# Side-chain replacements in a nanobody against a bacterial phosphohydrolase

The target was a bacterial phosphohydrolase, possibly a single domain of it. The site lay mainly on its β-strands and neighbouring loops.

Target sequence: MKMKVGKTYRVKKEIFNFKKGEILILADKGYQAYYGEYNFVFVNEKKEHQYAVLRDGSDEDMKIYHHLDEYFEEVSTTEV

Starting nanobody: EVQLVESGGGVVQPGGSLRLSCAASGFTDSIRLMYWYRQAAGIERELIASILINGFAFYVDSVKGRFTISRDNSENTMYLQMNSLRAEDTGLYYCTASEGLSISRVGGGDDYWGQGTLVTVSS

A model of the two together, with the target as the first chain:
């Protein structure tokens, strides 16, 4: 699953201290090649910016990175 | 004792530039995430930019393309280069920092705050 900036996600399974059911907007993402780190910036329902880093040199982090669909599901934007 | 000291504020005309600095001292662990907030009169503090120890930077939409955040990890100093300043950028600019113990998630900056540096944009 490739997460897209500007999309809204529901947490399916607790990760990064996010609770199941939390609603998050992916505000930004990027890869820092020199450090081998994937960076994510989320905005939660309280308007807090929260950050997650997954390292490409960590087997644990790469399991998470390659299975993001186990932790997040995209929710459709409804007409308001 | 942990301290954050902002500097570089001043009075400038619209379209002008300023460079803010935030010097951090007294931390016992790596400062993984540093932030700039600003507060205009009568408004709550708002995040404007942040930078991770790895150099990854985030900007809110109102400052993207005009402000550049950077950091010098050897000096524990963060900078904010502010270009194309507008009247709405007027406010007290604060830095804050978070000591991360986990690289999987780093919280928003609510641990340590400086006293702020005033930026006034007026003609």
């Amino acid at each position: 699953m490739k997460m897209k900036v500007g999309k809204t996600y529901r947490v399916k399974k607790e990760i990064f201290n996010f609770k199941k059911g939390e609603i998050l907007i992916l505000a930004d993402k990027g890869y820092q090649a020199y450090y081998g780190e994937y960076n994510f910036v989320f905005v939660n329902e309280k308007k807090e910016h929260q950050y997650a880093v997954l390292r490409d040199g960590s087997d644990e982090d790469m399991k998470i990175y390659h299975h993001l669909d186990e932790y997040f599901e995209e929710v459709s934007t409804t007409e308001v | 004792e942990v301290q954050l000291v902002e500097s570089g504020g001043g009075v400038v005309q619209p379209g002008g530039s300023l460079r803010l600095s935030c010097a951090a001292s007294g931390f016992t662990d790596s400062i993984r995430l540093m932030y700039w907030y600003r507060q205009a009169a009568g408004i709550e503090r708002e995040l404007i930019a942040s930078i991770l120890i790895n150099g990854f930077a985030f900007y809110v939409d109102s400052v993207k393309g005009r402000f550049t955040i950077s950091r010098d990890n050897s000096e524990n100093t963060m900078y904010l280069q502010m270009n194309s300043l507008r009247a709405e950028d007027t406010g007290l600019y604060y830095c804050t920092a978070s000591e991360g113990l986990s690289i999987s998630r780093v919280g928003g900056g609510d641990d340590y705050w400086g006293q702020g540096t005033l930026v006034t944009v007026s003609s």

Numbering is sequential along each chain and follows no antibody scheme. Initially, the binder's CDR2 loop lay against target residues including Gln32, Asn39 and Tyr51, while CDR3 reached target Phe16, Asn17 and the Tyr51 backbone. Each variant was made from the template, the best binder so far. All structures and effects on binding were inferred from predictions rather than measured.

## Methionine in place of Phe56

Methionine at position 56 left the binder's predicted hold far looser. The phenylalanine had rested against target Asp28, Lys29, Gly30, Gln32 and Asn39, whereas the variant could not be placed reliably. A flat ring probably covered this patch better than a flexible chain.

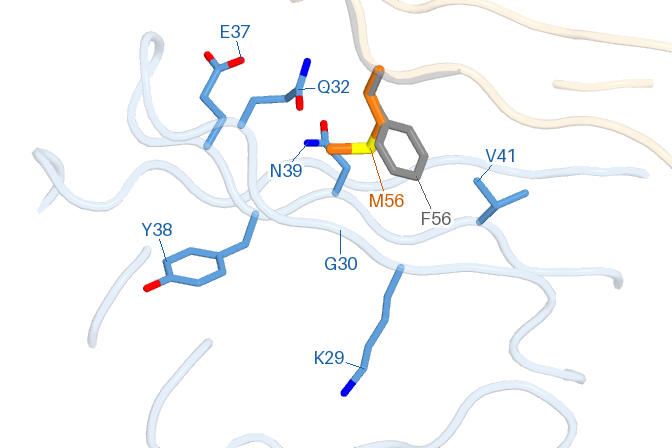
Methionine (orange) in place of Phe56 (gray), overlaid on the template's pose, with target Lys29, Gly30 and Gln32 (blue). Throughout, dashed lines are the polar contacts of just the one model drawn; the text counts only contacts that most of the models share.

## Leucine in place of Gly55

According to the model, leucine at position 55 greatly diminished binding. Glycine had only grazed target Gln32, yet no dependable complex emerged without it. The loop may have lacked room for a bulky side chain.

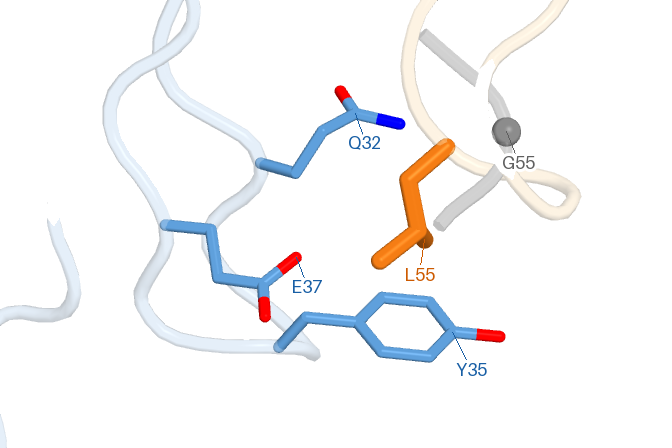
Leucine in place of Gly55, overlaid on the template's pose, with target Gln32, Tyr35 and Glu37.

## Aspartate in place of Phe56

Aspartate at position 56 sharply decreased predicted affinity, and the binding mode became uncertain. Besides removing the ring, it introduced a charge that target Asp28 or Glu37 might have repelled.

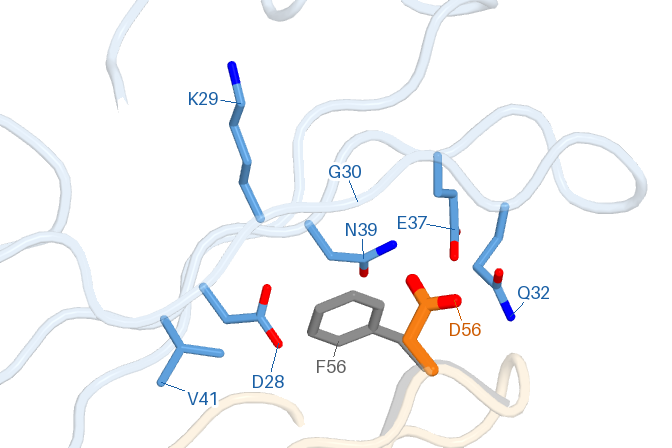
Aspartate in place of Phe56, overlaid on the template's pose, with target Asp28, Gly30 and Glu37.

## Leucine in place of Phe58

Much weaker binding was computed for leucine at position 58. The ring had lain against target Ala27, Asp28, Val41 and His49. Leucine gave no convincing complex, suggesting that hydrophobicity alone was insufficient.

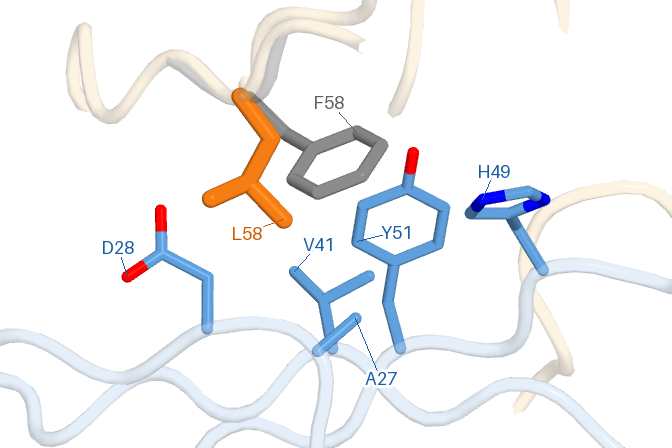
Leucine in place of Phe58, overlaid on the template's pose, with target Ala27, Val41 and His49.

## Arginine in place of Asn54

For arginine at position 54, predicted binding was lower. Asparagine had hydrogen-bonded to target Glu37 and Asn39, made a backbone hydrogen bond with Gln32, and touched target Tyr35. Arginine, probably too long for this network, left the binder's position unresolved.

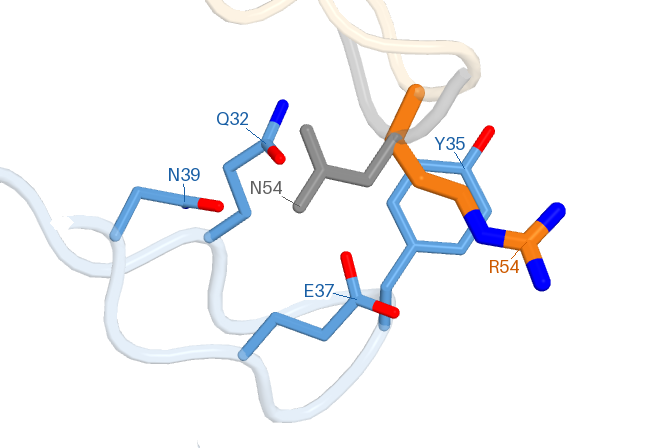
Arginine in place of Asn54, with target Gln32, Glu37 and Asn39.

## Leucine in place of Gly55, tyrosine in place of Ile103

Leucine at 55 with tyrosine at 103 left the modelled hold far looser, with no reliable placement. Isoleucine had only brushed target Ala52 and Val53. Because leucine alone had been very damaging, the tyrosine's effect could not be judged.

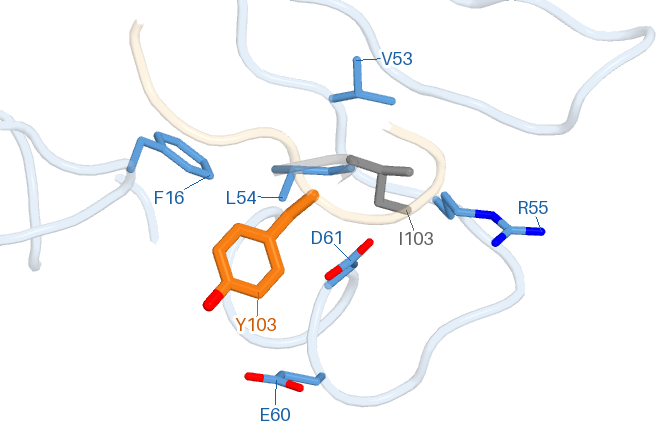
Tyrosine in place of Ile103, with target Phe16, Val53 and Arg55.

## Phenylalanine in place of Tyr35, isoleucine in place of Arg105

The model indicated that phenylalanine at 35 with isoleucine at 105 likely enhanced binding. Binder Tyr35, in CDR1, had lacked a steady partner, but phenylalanine settled against target Tyr51. Arg105 had touched target Asn17 and hydrogen-bonded to its backbone, whereas isoleucine made no lasting contact. The new packing may have helped, but neither replacement was tested alone. Both entered the template.

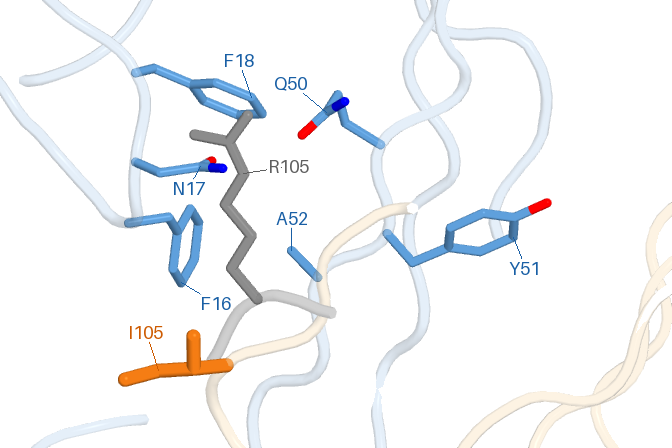
Isoleucine in place of Arg105, with target Phe16, Asn17 and Phe18.

## Lysine in place of Ser50, valine in place of Ile103

Lysine at 50 with valine at 103 greatly decreased predicted affinity, and no clear pose remained. Serine had nestled against target Tyr51 and hydrogen-bonded to it, while Ile103 had merely skimmed target Val53. Crowding by the long, charged lysine seemed the likelier cause, although it was not isolated.

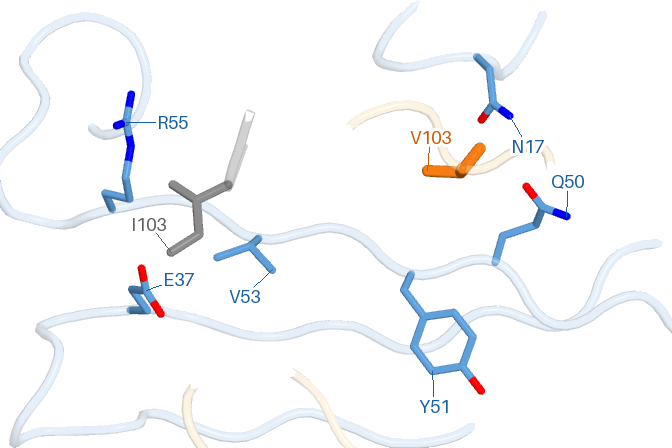
Valine in place of Ile103, overlaid on the template's pose, with target Tyr51, Val53 and Arg55.

## Glutamine in place of Asn54, asparagine in place of Gly108

Far weaker binding was computed for glutamine at 54 with asparagine at 108, and the complex was poorly defined. Glutamine's extra methylene may have moved the amide away from target Glu37 and Asn39. Losing Gly108, which had lightly touched target His49, could also have contributed.

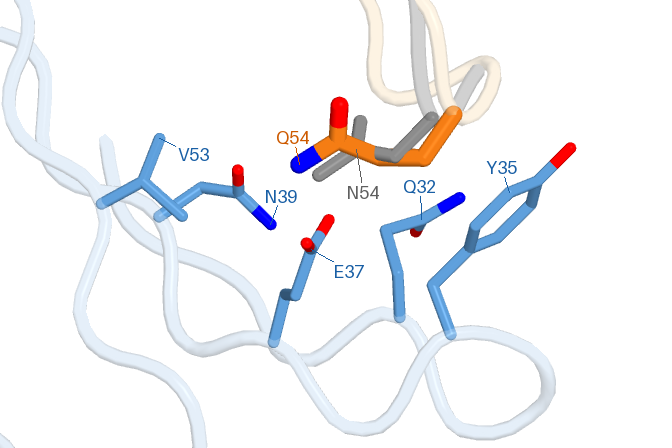
Glutamine in place of Asn54, overlaid on the template's pose, with target Gln32, Glu37 and Asn39.

## Leucine in place of Phe58, with Phe35 and Ile105 present

For leucine at 58 in this template, predicted binding was again much lower. The ring's packing around target Val41 and His49 gave way to an uncertain pose, so the preference for phenylalanine held in both backgrounds.

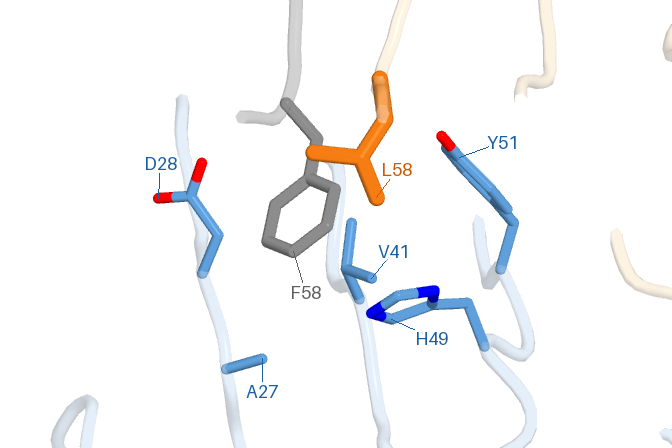
Leucine in place of Phe58, with target Ala27, Val41 and His49.

## Serine in place of Gly55

Serine at position 55 left the predicted hold about as it was. A glancing contact with target Gln32 became a backbone hydrogen bond, without evident benefit. A small residue apparently fitted where leucine had not, but the template kept glycine.

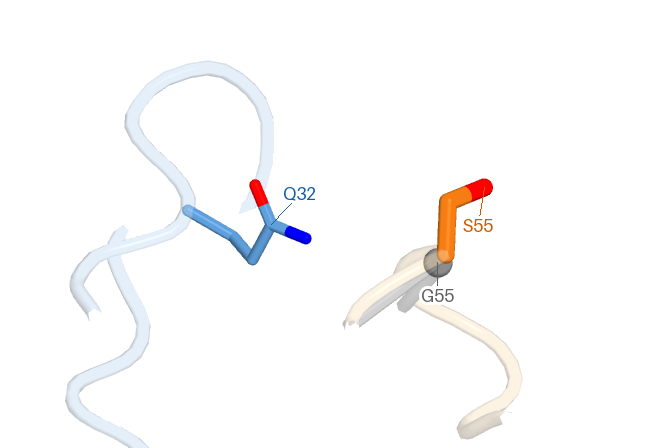
Serine in place of Gly55, with target Gln32.

## Asparagine in place of Gly107

By the model's account, asparagine at position 107 had little effect on binding. It leaned on target Gln50, which glycine had scarcely reached, but this added contact brought no clear gain. Glycine was retained.

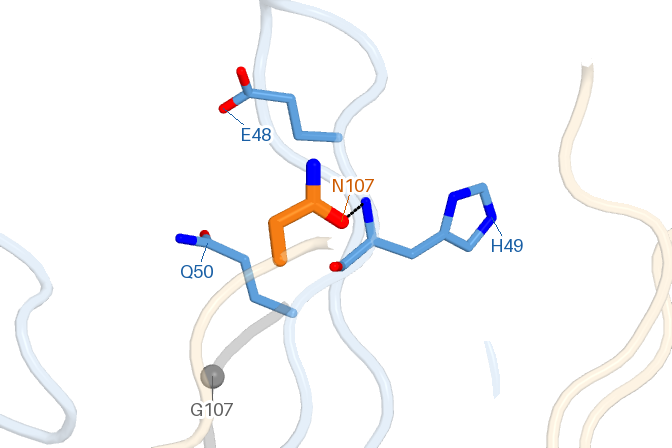
Asparagine in place of Gly107, with the template overlaid on the variant's pose, beside target His49 and Gln50.

## Glutamine in place of Phe56

Glutamine at position 56 steeply decreased predicted affinity and yielded no trustworthy pose. Since hydrophobic, charged and neutral polar replacements had all fared badly, the shared cause was probably loss of the ring over target Gly30 and its neighbours.

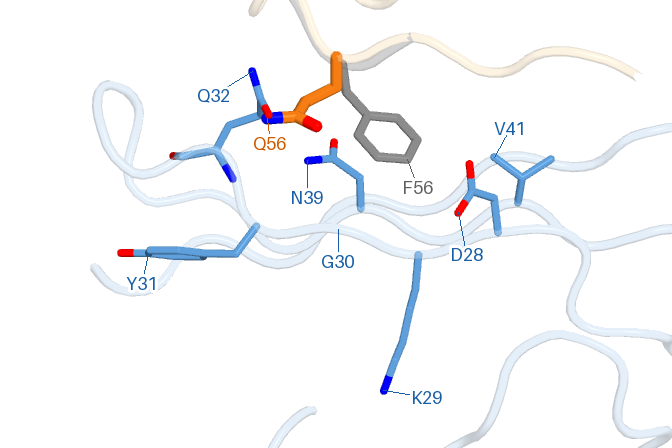
Glutamine in place of Phe56, overlaid on the template's pose, with target Lys29, Gly30 and Asn39.

## Glutamate in place of Phe35

Tighter binding was computed for glutamate at position 35. Packing against target Tyr51 gave way to a hydrogen bond, consistent with a carboxylate's ability to accept one from a phenolic hydroxyl. Binder Leu52 also gained contact with target Tyr51, and binder Phe56 with target Val41, while binder Ile103 paired backbones with target Val53. Glutamate joined the template.

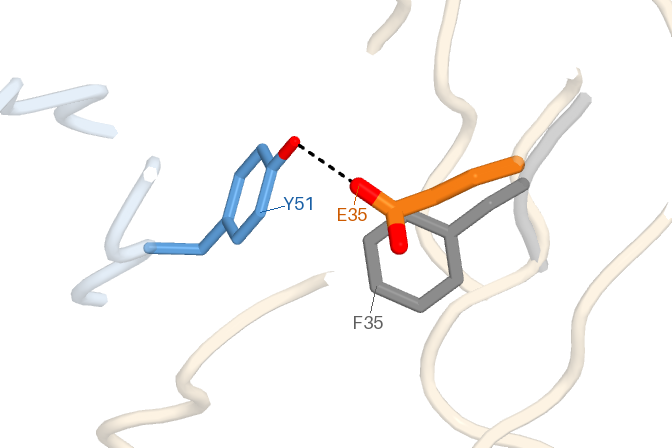
Glutamate in place of Phe35, with target Tyr51.

## Asparagine in place of Gly107, with Glu35 present

For asparagine at 107 in this template, predicted binding was higher. Asparagine hydrogen-bonded to target Gln50, and CDR3 shifted register by one residue. The backbone hydrogen bonds to target Val53, Tyr51 and His49 passed from binder Ile103, Ile105 and Gly107 to Ser104, Val106 and Gly108, respectively. The replacement had been neutral alongside Phe35, so its benefit appeared to depend on Glu35. It was carried forward.

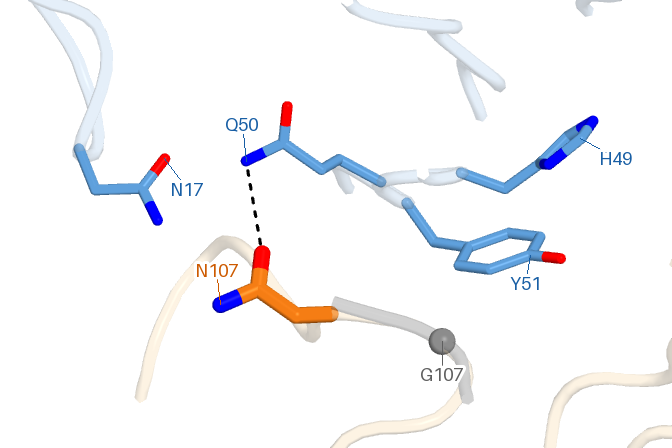
Asparagine in place of Gly107, with target His49, Gln50 and Tyr51.

## Proline in place of Val106

Proline at position 106 left the predicted hold looser. Valine had paired backbones with target Tyr51, whereas proline made no stable contact. The flanking bonds to target Val53 and His49 also vanished, as did binder Ile105's contact with target Phe18. Proline lacks an amide hydrogen and constrains the backbone, which probably disrupted the strand pairing.

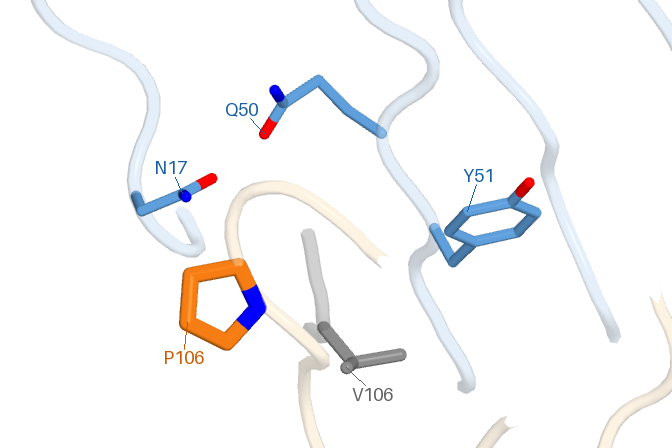
Proline in place of Val106, with target Asn17, Gln50 and Tyr51.

## The final design and the target's preferences

The best design carried glutamate in place of Tyr35, isoleucine in place of Arg105 and asparagine in place of Gly107. Its interface was modelled with confidence, and it was predicted to bind far better than the starting nanobody.

Final sequence: EVQLVESGGGVVQPGGSLRLSCAASGFTDSIRLMEWYRQAAGIERELIASILINGFAFYVDSVKGRFTISRDNSENTMYLQMNSLRAEDTGLYYCTASEGLSISIVNGGDDYWGQGTLVTVSS

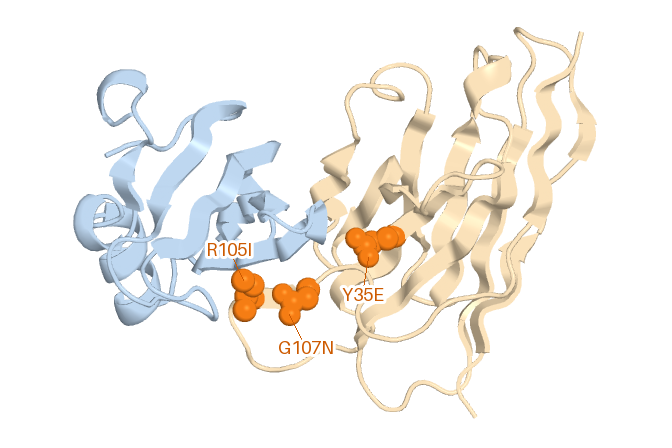
The final complex, with the target pale blue, the binder pale orange and the replaced side chains as orange spheres.

In the binder's CDR2, the predictions favored aromatic rings at 56 and 58, asparagine at 54 and a small residue at 55. Around target Tyr51, they favored a hydrogen-bond acceptor, glutamate, at binder position 35 and probably a small polar residue at 50. In CDR3, they favored a backbone able to pair with the target strand through positions 104, 106 and 108, with Asn107 bonding to target Gln50. Binder Ile105 ended up against target Phe16, Asn17 and Phe18, although its own contribution was never isolated.

The predictions argued against removing either CDR2 ring, lengthening the side chain at 54, adding bulk at 55 or probably 50, and placing proline at 106.